# Nanobody mutants against a DUF1330 domain-containing protein

Target, a DUF1330 domain-containing protein from Gammaproteobacteria: MAAYAIVDVHIFDIADYLDYQQALGPLLREAGARYLARGGEFEVFAGHMQPERLIILEFPSHDRLRQFFQGDDYQALLPQQEACCRACVIGVSGLPEPTLP

Starting nanobody, numbered sequentially along the chain: QVQLVESGGGLVQAGGSLRLSCAASGITISGYIMGWYRQAPGKERELVAGILILSNLTYYADSVKGRFTISRDNAKNTVYLQMNSLKPEDTAVYYCAAHSAGFDDYSYWGQGTQVTVSS

All structures and effects here come from computation, with none measured by experiment.

## 1. Glycine 102 to alanine

Binder Gly102, in CDR3, hydrogen-bonds through its backbone to target Tyr17 and Gln21. With alanine installed, the nanobody is predicted to be a superior binder. The backbone bonds persist, and the new methyl group meets target Tyr35, Arg38 and Ile55, probably filling a small gap. This mutant becomes the parent sequence.

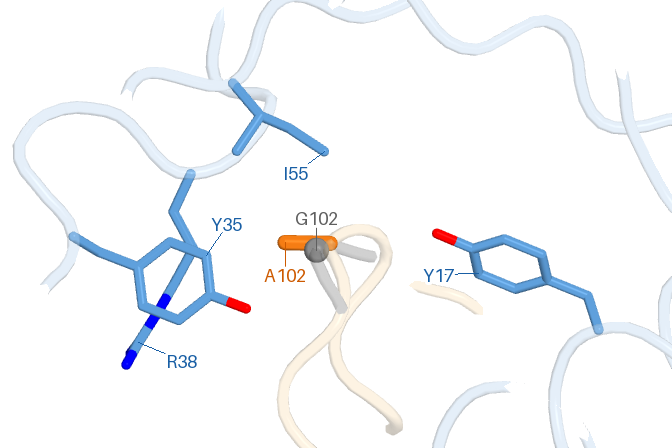
Glycine 102 to alanine beside target Tyr17, Tyr35, Arg38 and Ile55, with the old side chain gray, the new one orange and target residues blue. Here and below, any dashes link polar atoms that lie close in one sampled model; the text counts only contacts that most of the models share.

## 2. Alanine 101 to asparagine

Binder Ala101, in CDR3, rests against target Arg53. The swap is predicted to leave complex formation about unaffected. Asparagine adds hydrogen bonds to Arg53 and the target's Gly39 backbone, but these may only repay the cost of stripping water from its amide. The parent sequence stands.

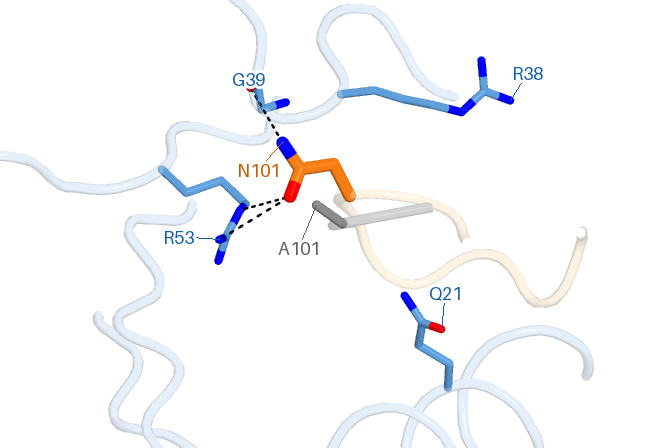
Alanine 101 to asparagine, with target Gln21, Arg38, Gly39 and Arg53.

## 3. Leucine 57 to alanine, phenylalanine 103 to isoleucine

Binder Leu57, in CDR2, covers target Ile11, Phe12 and Ile14. Binder Phe103, in CDR3, nestles among target Val7, Tyr17, Tyr20, Leu24, Leu28 and Ile55. The mutant's predicted affinity decreases sharply, and it has no reliable modelled placement on the target. Shrinking both hydrophobic side chains plausibly removes too much buried surface, though their shares cannot be separated.

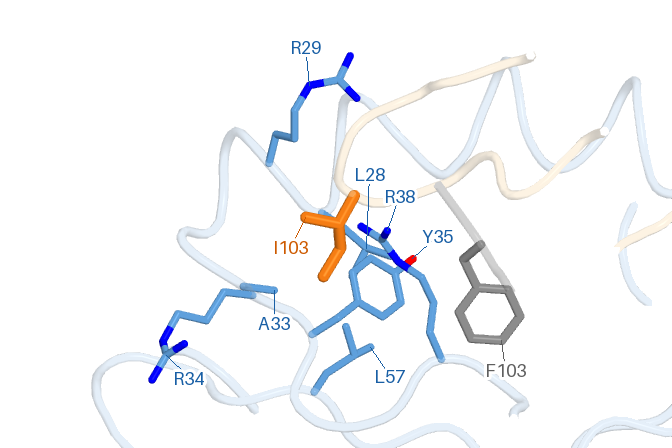
Phenylalanine 103 to isoleucine, overlaid on the parent's pose, near target Leu28, Tyr35, Arg38 and Leu57.

## 4. Aspartate 104 to tyrosine

Binder Asp104, in CDR3, forms a salt bridge with target Arg38 and lies against target Tyr35, which its backbone also bonds. With the parent sequence as the baseline, tyrosine greatly lowers predicted affinity. The ring lies against target Gln22 and Gly25 instead, and binder Phe103 loses contact with target Tyr17, Tyr20 and Tyr35. Losing the charge pair and unsettling the neighboring ring probably both hurt.

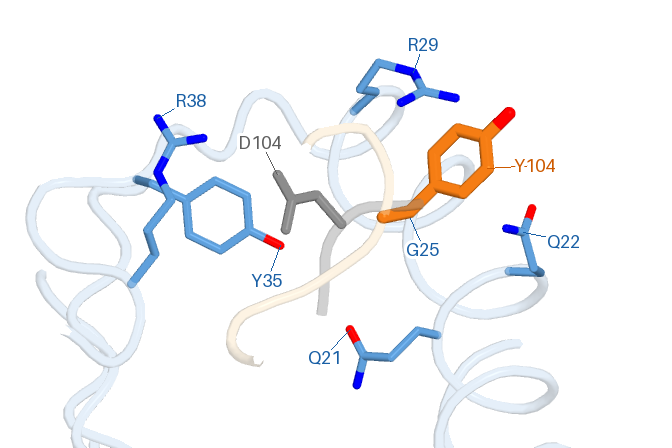
Aspartate 104 to tyrosine, with target Gln22, Gly25, Tyr35 and Arg38.

## 5. Histidine 99 to threonine

Binder His99, in CDR3, leans on target Leu18. Given threonine, the nanobody is expected to bind the target worse. Threonine still reaches Leu18, and binder Asp104 gains a backbone bond to target Gln21, so the contacts do not explain the decline.

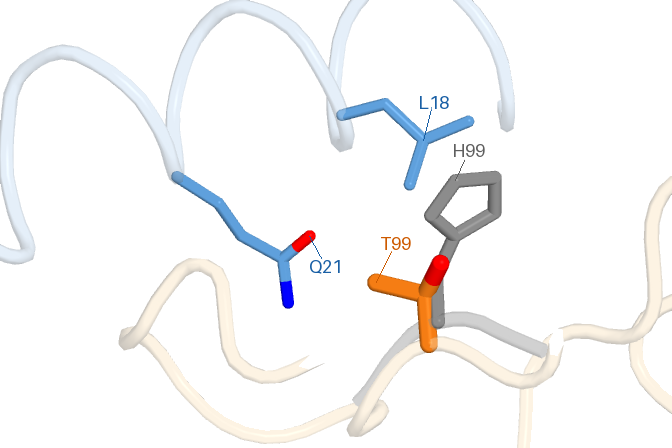
Histidine 99 to threonine, with target Leu18 and Gln21.

## 6. Isoleucine 33 to valine, aspartate 105 to leucine

Binder Ile33, in CDR1, contacts target Tyr17 and Leu18. Binder Asp105, in CDR3, touches target Gln22 and pairs with target Arg29. The model indicates severely impaired binding. Valine only grazes target Ile14, leucine lies against target Gln21 and Gln22 without the salt bridge, and binder Phe103 leaves target Tyr17. Either the lost packing or the lost charge could be responsible.

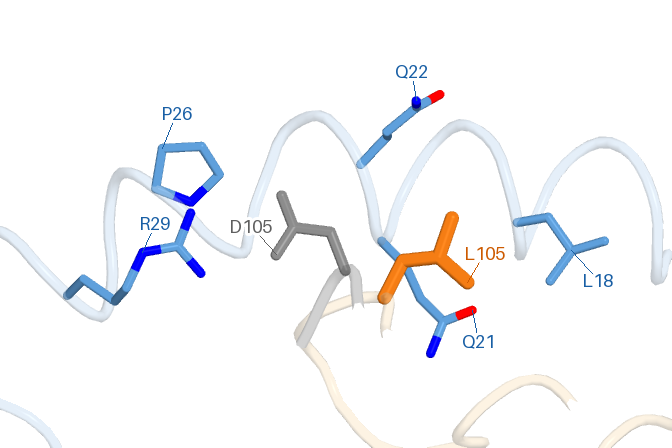
Aspartate 105 to leucine, with target Gln21, Gln22 and Arg29.

## 7. Alanine 102 to arginine

Binder Ala102 fits against target Tyr35, Arg38 and Ile55 while its backbone bonds target Tyr17 and Gln21. With arginine installed, the nanobody is expected to be a far inferior binder. It sits differently on the target, and position 102 retains only its contact with Arg38. A long cation probably fits poorly in this small space beside another arginine.

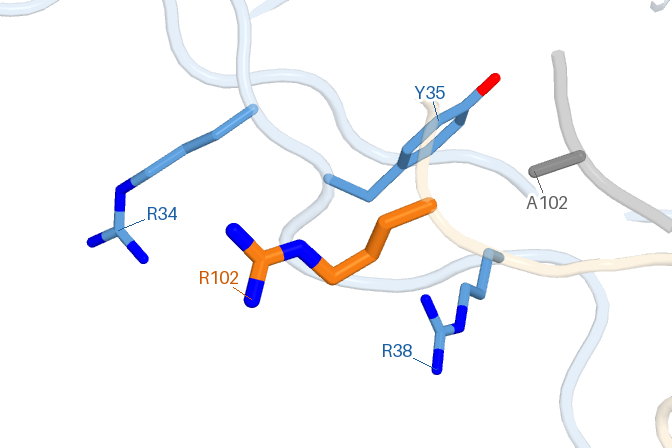
Alanine 102 to arginine, with the parent overlaid on the mutant's pose, near target Arg34, Tyr35 and Arg38.

## 8. Tyrosine 59 to phenylalanine

Binder Tyr59, in CDR2, lies over target Ile14 and Ala15. Removing its hydroxyl has little predicted effect on complex formation. Phenylalanine keeps the same contacts, suggesting that the ring does the work on this nonpolar patch. The parent sequence keeps tyrosine.

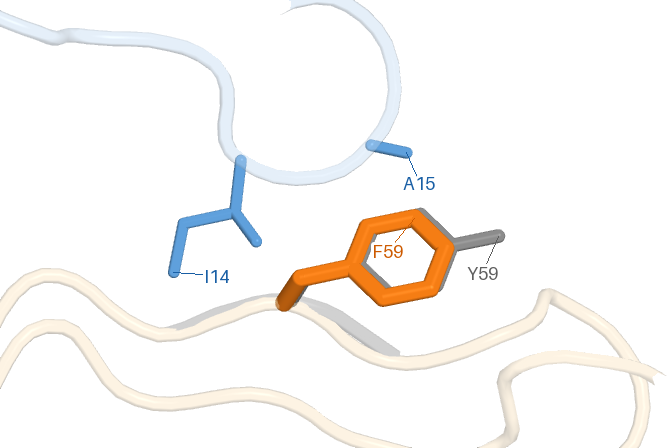
Tyrosine 59 to phenylalanine, with target Ile14 and Ala15.

## 9. Alanine 102 to aspartate

The methyl of binder Ala102 adjoins target Tyr35, Ile55 and the positively charged Arg38. The aspartate mutant's computed affinity decreases steeply. A salt bridge to Arg38 does form, but the backbone bonds to target Tyr17 and Gln21 vanish, and binder Phe103 loses its hold on target Tyr17, Tyr20 and Tyr35. Complementary charge apparently cannot make up for a disturbed loop.

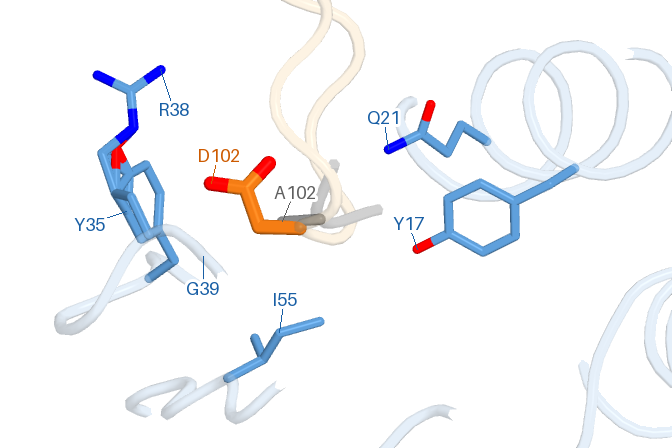
Alanine 102 to aspartate, with target Tyr17, Gln21, Tyr35, Arg38 and Ile55.

## 10. Aspartate 104 to glutamine

Binder Asp104 sits against target Tyr35 and pairs with target Arg38. Relative to the parent sequence, glutamine lowers predicted affinity by a wide margin. It finds no lasting partner on the target, and binder residues 100 to 102 lose contacts with target Gln21, Arg53 and Tyr17. Polarity alone seems insufficient: the short, charged side chain may hold this stretch of loop in place.

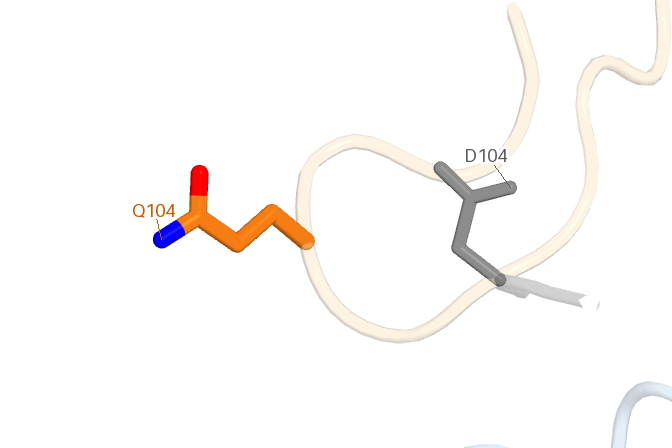
Aspartate 104 to glutamine, with the parent overlaid on the mutant's pose.

## 11. Phenylalanine 103 to tryptophan

Binder Phe103 occupies the hydrophobic pocket lined by target Val7, Tyr17, Tyr20, Leu24, Leu28 and Ile55. If given tryptophan, the nanobody is predicted to bind better. The larger ring gives up Tyr20 but reaches target Phe69 and Val89, and the backbone gains a bond to target Gln21. Neighboring hydrogen bonds rearrange toward target Tyr35 and Gln21. Fuller occupation of the pocket is the probable benefit, and this mutant becomes the parent sequence.

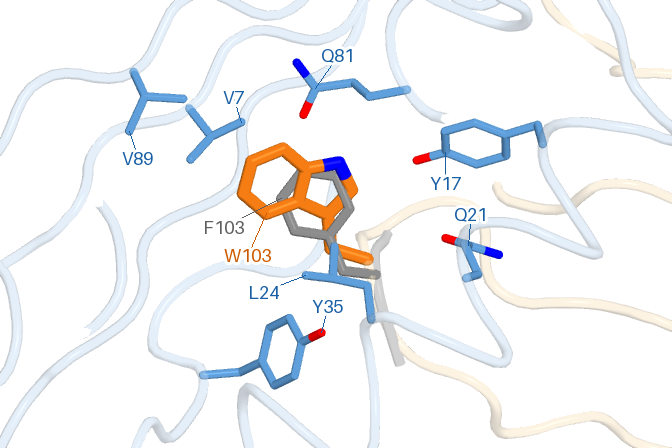
Phenylalanine 103 to tryptophan, with target Val7, Tyr17, Gln21, Leu24 and Val89.

## 12. Tyrosine 59 to serine, alanine 101 to glycine

Binder Tyr59 covers target Ile14 and Ala15, while binder Ala101 touches target Arg53 and bonds target Tyr17 through its backbone. The model points to impaired binding. Serine hardly reaches its patch, and glycine keeps the backbone bond but loses Arg53. New backbone bonds to Arg53 from binder Gly31 and Ser100 apparently fail to offset the reduced packing, to which both swaps contribute.

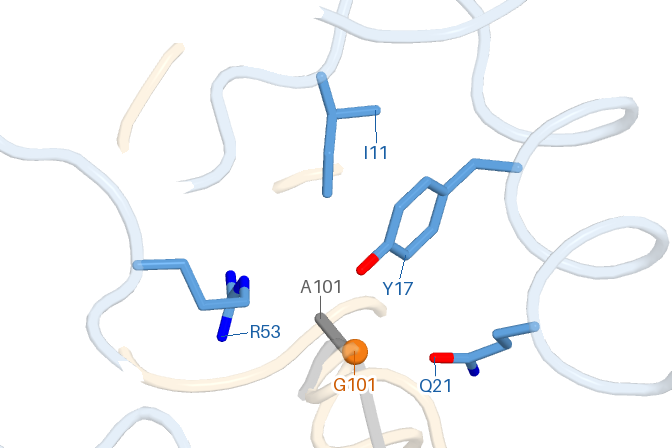
Alanine 101 to glycine, with target Ile11, Tyr17, Gln21 and Arg53.

## 13. Leucine 52 to isoleucine, serine 100 to glutamate

Binder Leu52, in CDR2, contacts target Ile11, and the backbone of binder Ser100, in CDR3, bonds target Gln21. With both swaps installed, the nanobody is predicted to be a much poorer binder. Isoleucine adds target Ile14, and glutamate forms a salt bridge with target Arg38. However, binder residues 102 to 104 lose hydrogen bonds to target Tyr35 and Gln21. That disturbance may outweigh the gains, but neither swap can be singled out.

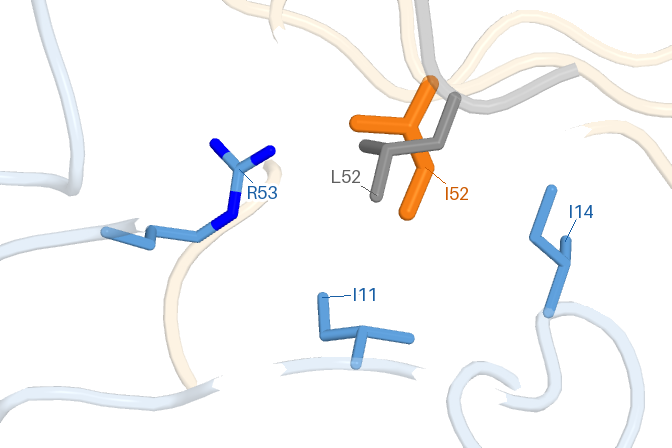
Leucine 52 to isoleucine, with target Ile11, Ile14 and Arg53.

## 14. Alanine 102 to glycine, aspartate 104 to leucine

Binder Ala102 touches target Arg38 and Ile55. Binder Asp104 pairs with Arg38, and both residues hydrogen-bond to target Gln21 and Tyr35. Together the swaps are expected to disfavor complex formation strongly. Glycine keeps only backbone bonds, while leucine settles against target Leu28, Arg34, Tyr35 and Leu57. This new packing seemingly cannot replace the methyl and the salt bridge, consistent with earlier single swaps at both positions.

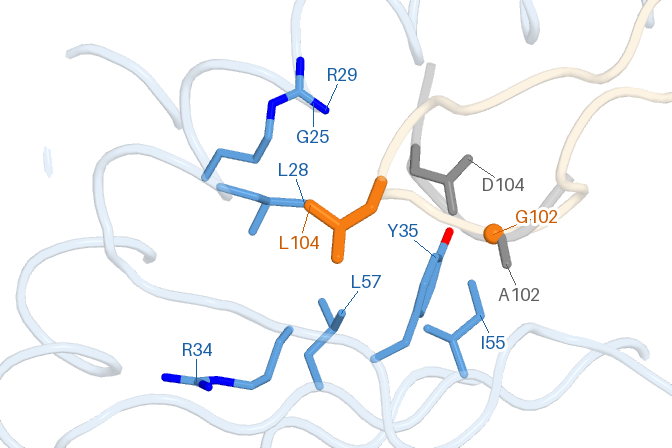
Alanine 102 to glycine and aspartate 104 to leucine, with target Leu28, Arg34, Tyr35, Ile55 and Leu57.

## 15. Serine 100 to tyrosine, aspartate 105 to serine

Binder Ser100 bonds target Gln21 through its backbone, and binder Asp105 engages target Gln22 and Arg29. The mutant's modelled affinity decreases markedly. Tyrosine reaches target Arg38, but the new serine only rests against Gln22, without the salt bridge to Arg29. Backbone bonds from binder Ala102 to target Tyr35 and from binder Trp103 to Gln21 also disappear. Added bulk, lost charge or both may be the cause.

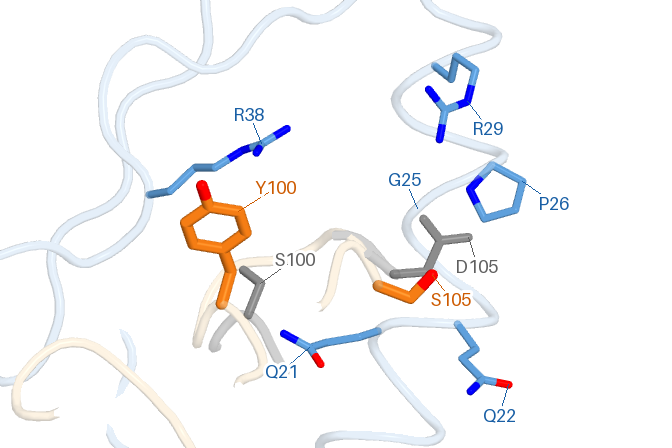
Serine 100 to tyrosine and aspartate 105 to serine, with target Gln21, Gln22, Arg29 and Arg38.

## 16. Alanine 102 to glutamate

Binder Ala102 tucks against target Arg38 and Ile55, with backbone bonds to target Gln21 and Tyr35. Against the parent baseline, glutamate drastically lowers predicted affinity. The nanobody repositions, glutamate only brushes Tyr35 and Arg38, and binder Ser100 and Ala101 lose their target contacts. Since arginine and aspartate also fare badly, the site probably rejects bulk or buried charge of either sign.

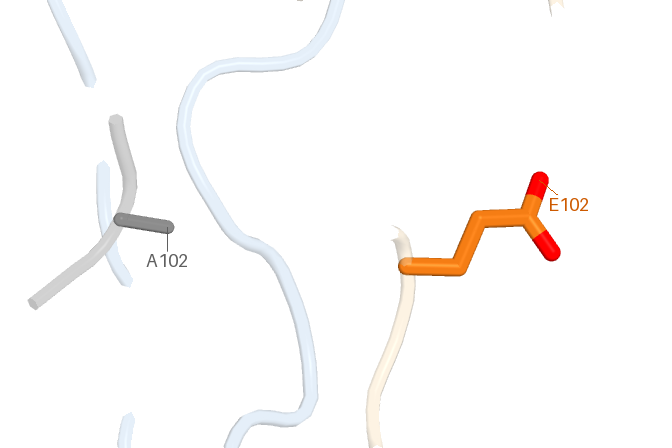
Alanine 102 to glutamate, with the parent overlaid on the mutant's pose.

## 17. Isoleucine 33 to valine, glycine 50 to threonine

Binder Ile33 contacts target Tyr17 and Leu18, while binder Gly50, in CDR2, just skims target Ile14. Given these swaps, the nanobody is predicted to bind far worse. Both new side chains meet Ile14, and valine keeps Leu18 but loses Tyr17. Binder Tyr59 and framework Leu47 come away from the target's Ile14–Ala15 patch. Threonine may wedge the surfaces apart, although valine could also be responsible.

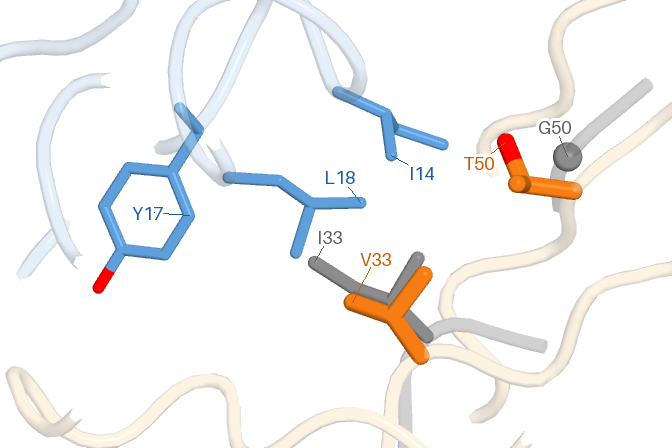
Isoleucine 33 to valine and glycine 50 to threonine, with target Ile14, Tyr17 and Leu18.

## 18. Glycine 31 to leucine, leucine 54 to arginine

Binder Gly31, in CDR1, makes only glancing contact with target Arg53, and binder Leu54, in CDR2, has no consistent target partner. The model indicates improved binding. Leu31 rests on target Gly40, and Arg54 hydrogen-bonds to the backbone of target Gly39 and Gly40, despite the like charge of nearby Arg53. Binder Ser55 also gains a bond to target Glu52, and binder Leu52 reaches target Ile14. The pair probably helps by extending the interface onto this glycine-rich loop, though neither swap is tested alone. This mutant becomes the parent sequence.

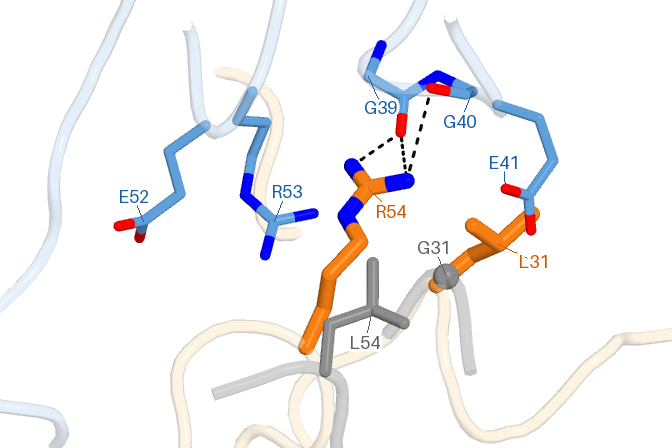
Glycine 31 to leucine and leucine 54 to arginine, with target Gly39, Gly40, Glu52 and Arg53.

## 19. Leucine 57 to glycine

Binder Leu57 spans target Ile11, Phe12 and Ile14. With glycine installed, the nanobody is expected to be an inferior binder. Only a faint contact with Ile14 remains, and binder Ser55 loses its bond to target Glu52. Leucine probably both covers the hydrophobic patch and steadies CDR2. The parent sequence stands.

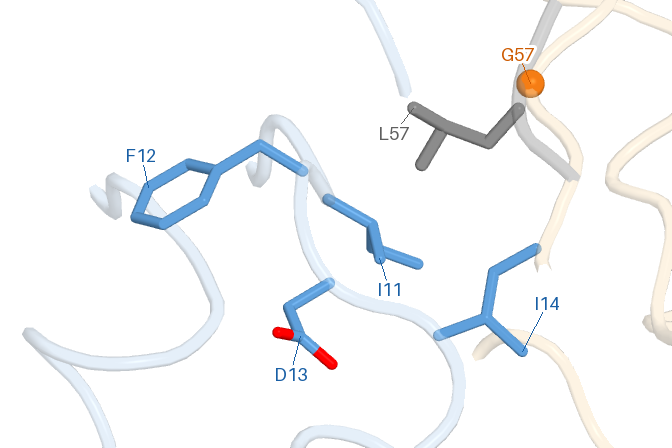
Leucine 57 to glycine, with target Ile11, Phe12 and Ile14.

## What the target wants from a binder

The best design is mutant 18, which carries glycine 31 to leucine, leucine 54 to arginine, glycine 102 to alanine and phenylalanine 103 to tryptophan. It is predicted to bind far better than the starting nanobody, through a confidently modelled interface.

Final sequence: QVQLVESGGGLVQAGGSLRLSCAASGITISLYIMGWYRQAPGKERELVAGILIRSNLTYYADSVKGRFTISRDNAKNTVYLQMNSLKPEDTAVYYCAAHSAAWDDYSYWGQGTQVTVSS

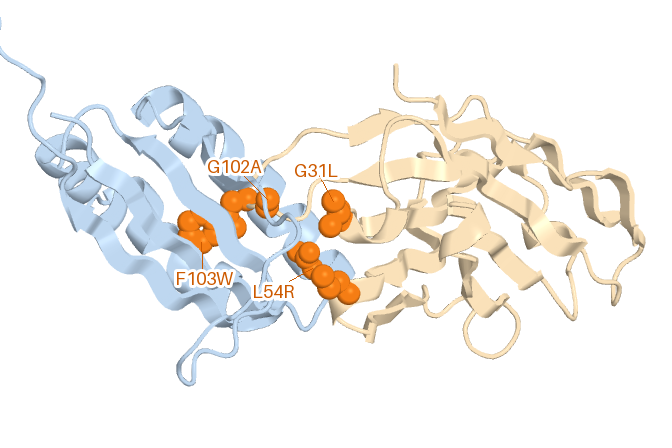
The final complex, with the target pale blue, the binder pale orange and side chains that differ from the start as orange spheres.

The predictions favor a CDR3 built around a large aromatic at binder position 103, with tryptophan filling the target's hydrophobic pocket. Position 102 does best with alanine, and position 104 with aspartate, which in the final model pairs with target Arg29 and Arg38. Backbone bonds to target Tyr17, Gln21 and Tyr35 support this loop. Histidine is preferred over threonine at 99, while 101 accepts alanine or asparagine.

Outside CDR3, the models favor leucine at binder position 57 and an aromatic ring at 59 over the target's Ile11–Ala15 stretch, with Leu31 and Arg54 together engaging target Gly39 and Gly40. Binder Ile33, Gly50, Leu52, Ser100 and Asp105 seem worth keeping, though they change only in double mutants.

The predictions argue against charged side chains at binder position 102, neutral replacements at 104, and trimming the hydrophobic contacts. A new salt bridge to target Arg38 brings no predicted gain when the surrounding CDR3 contacts are disturbed.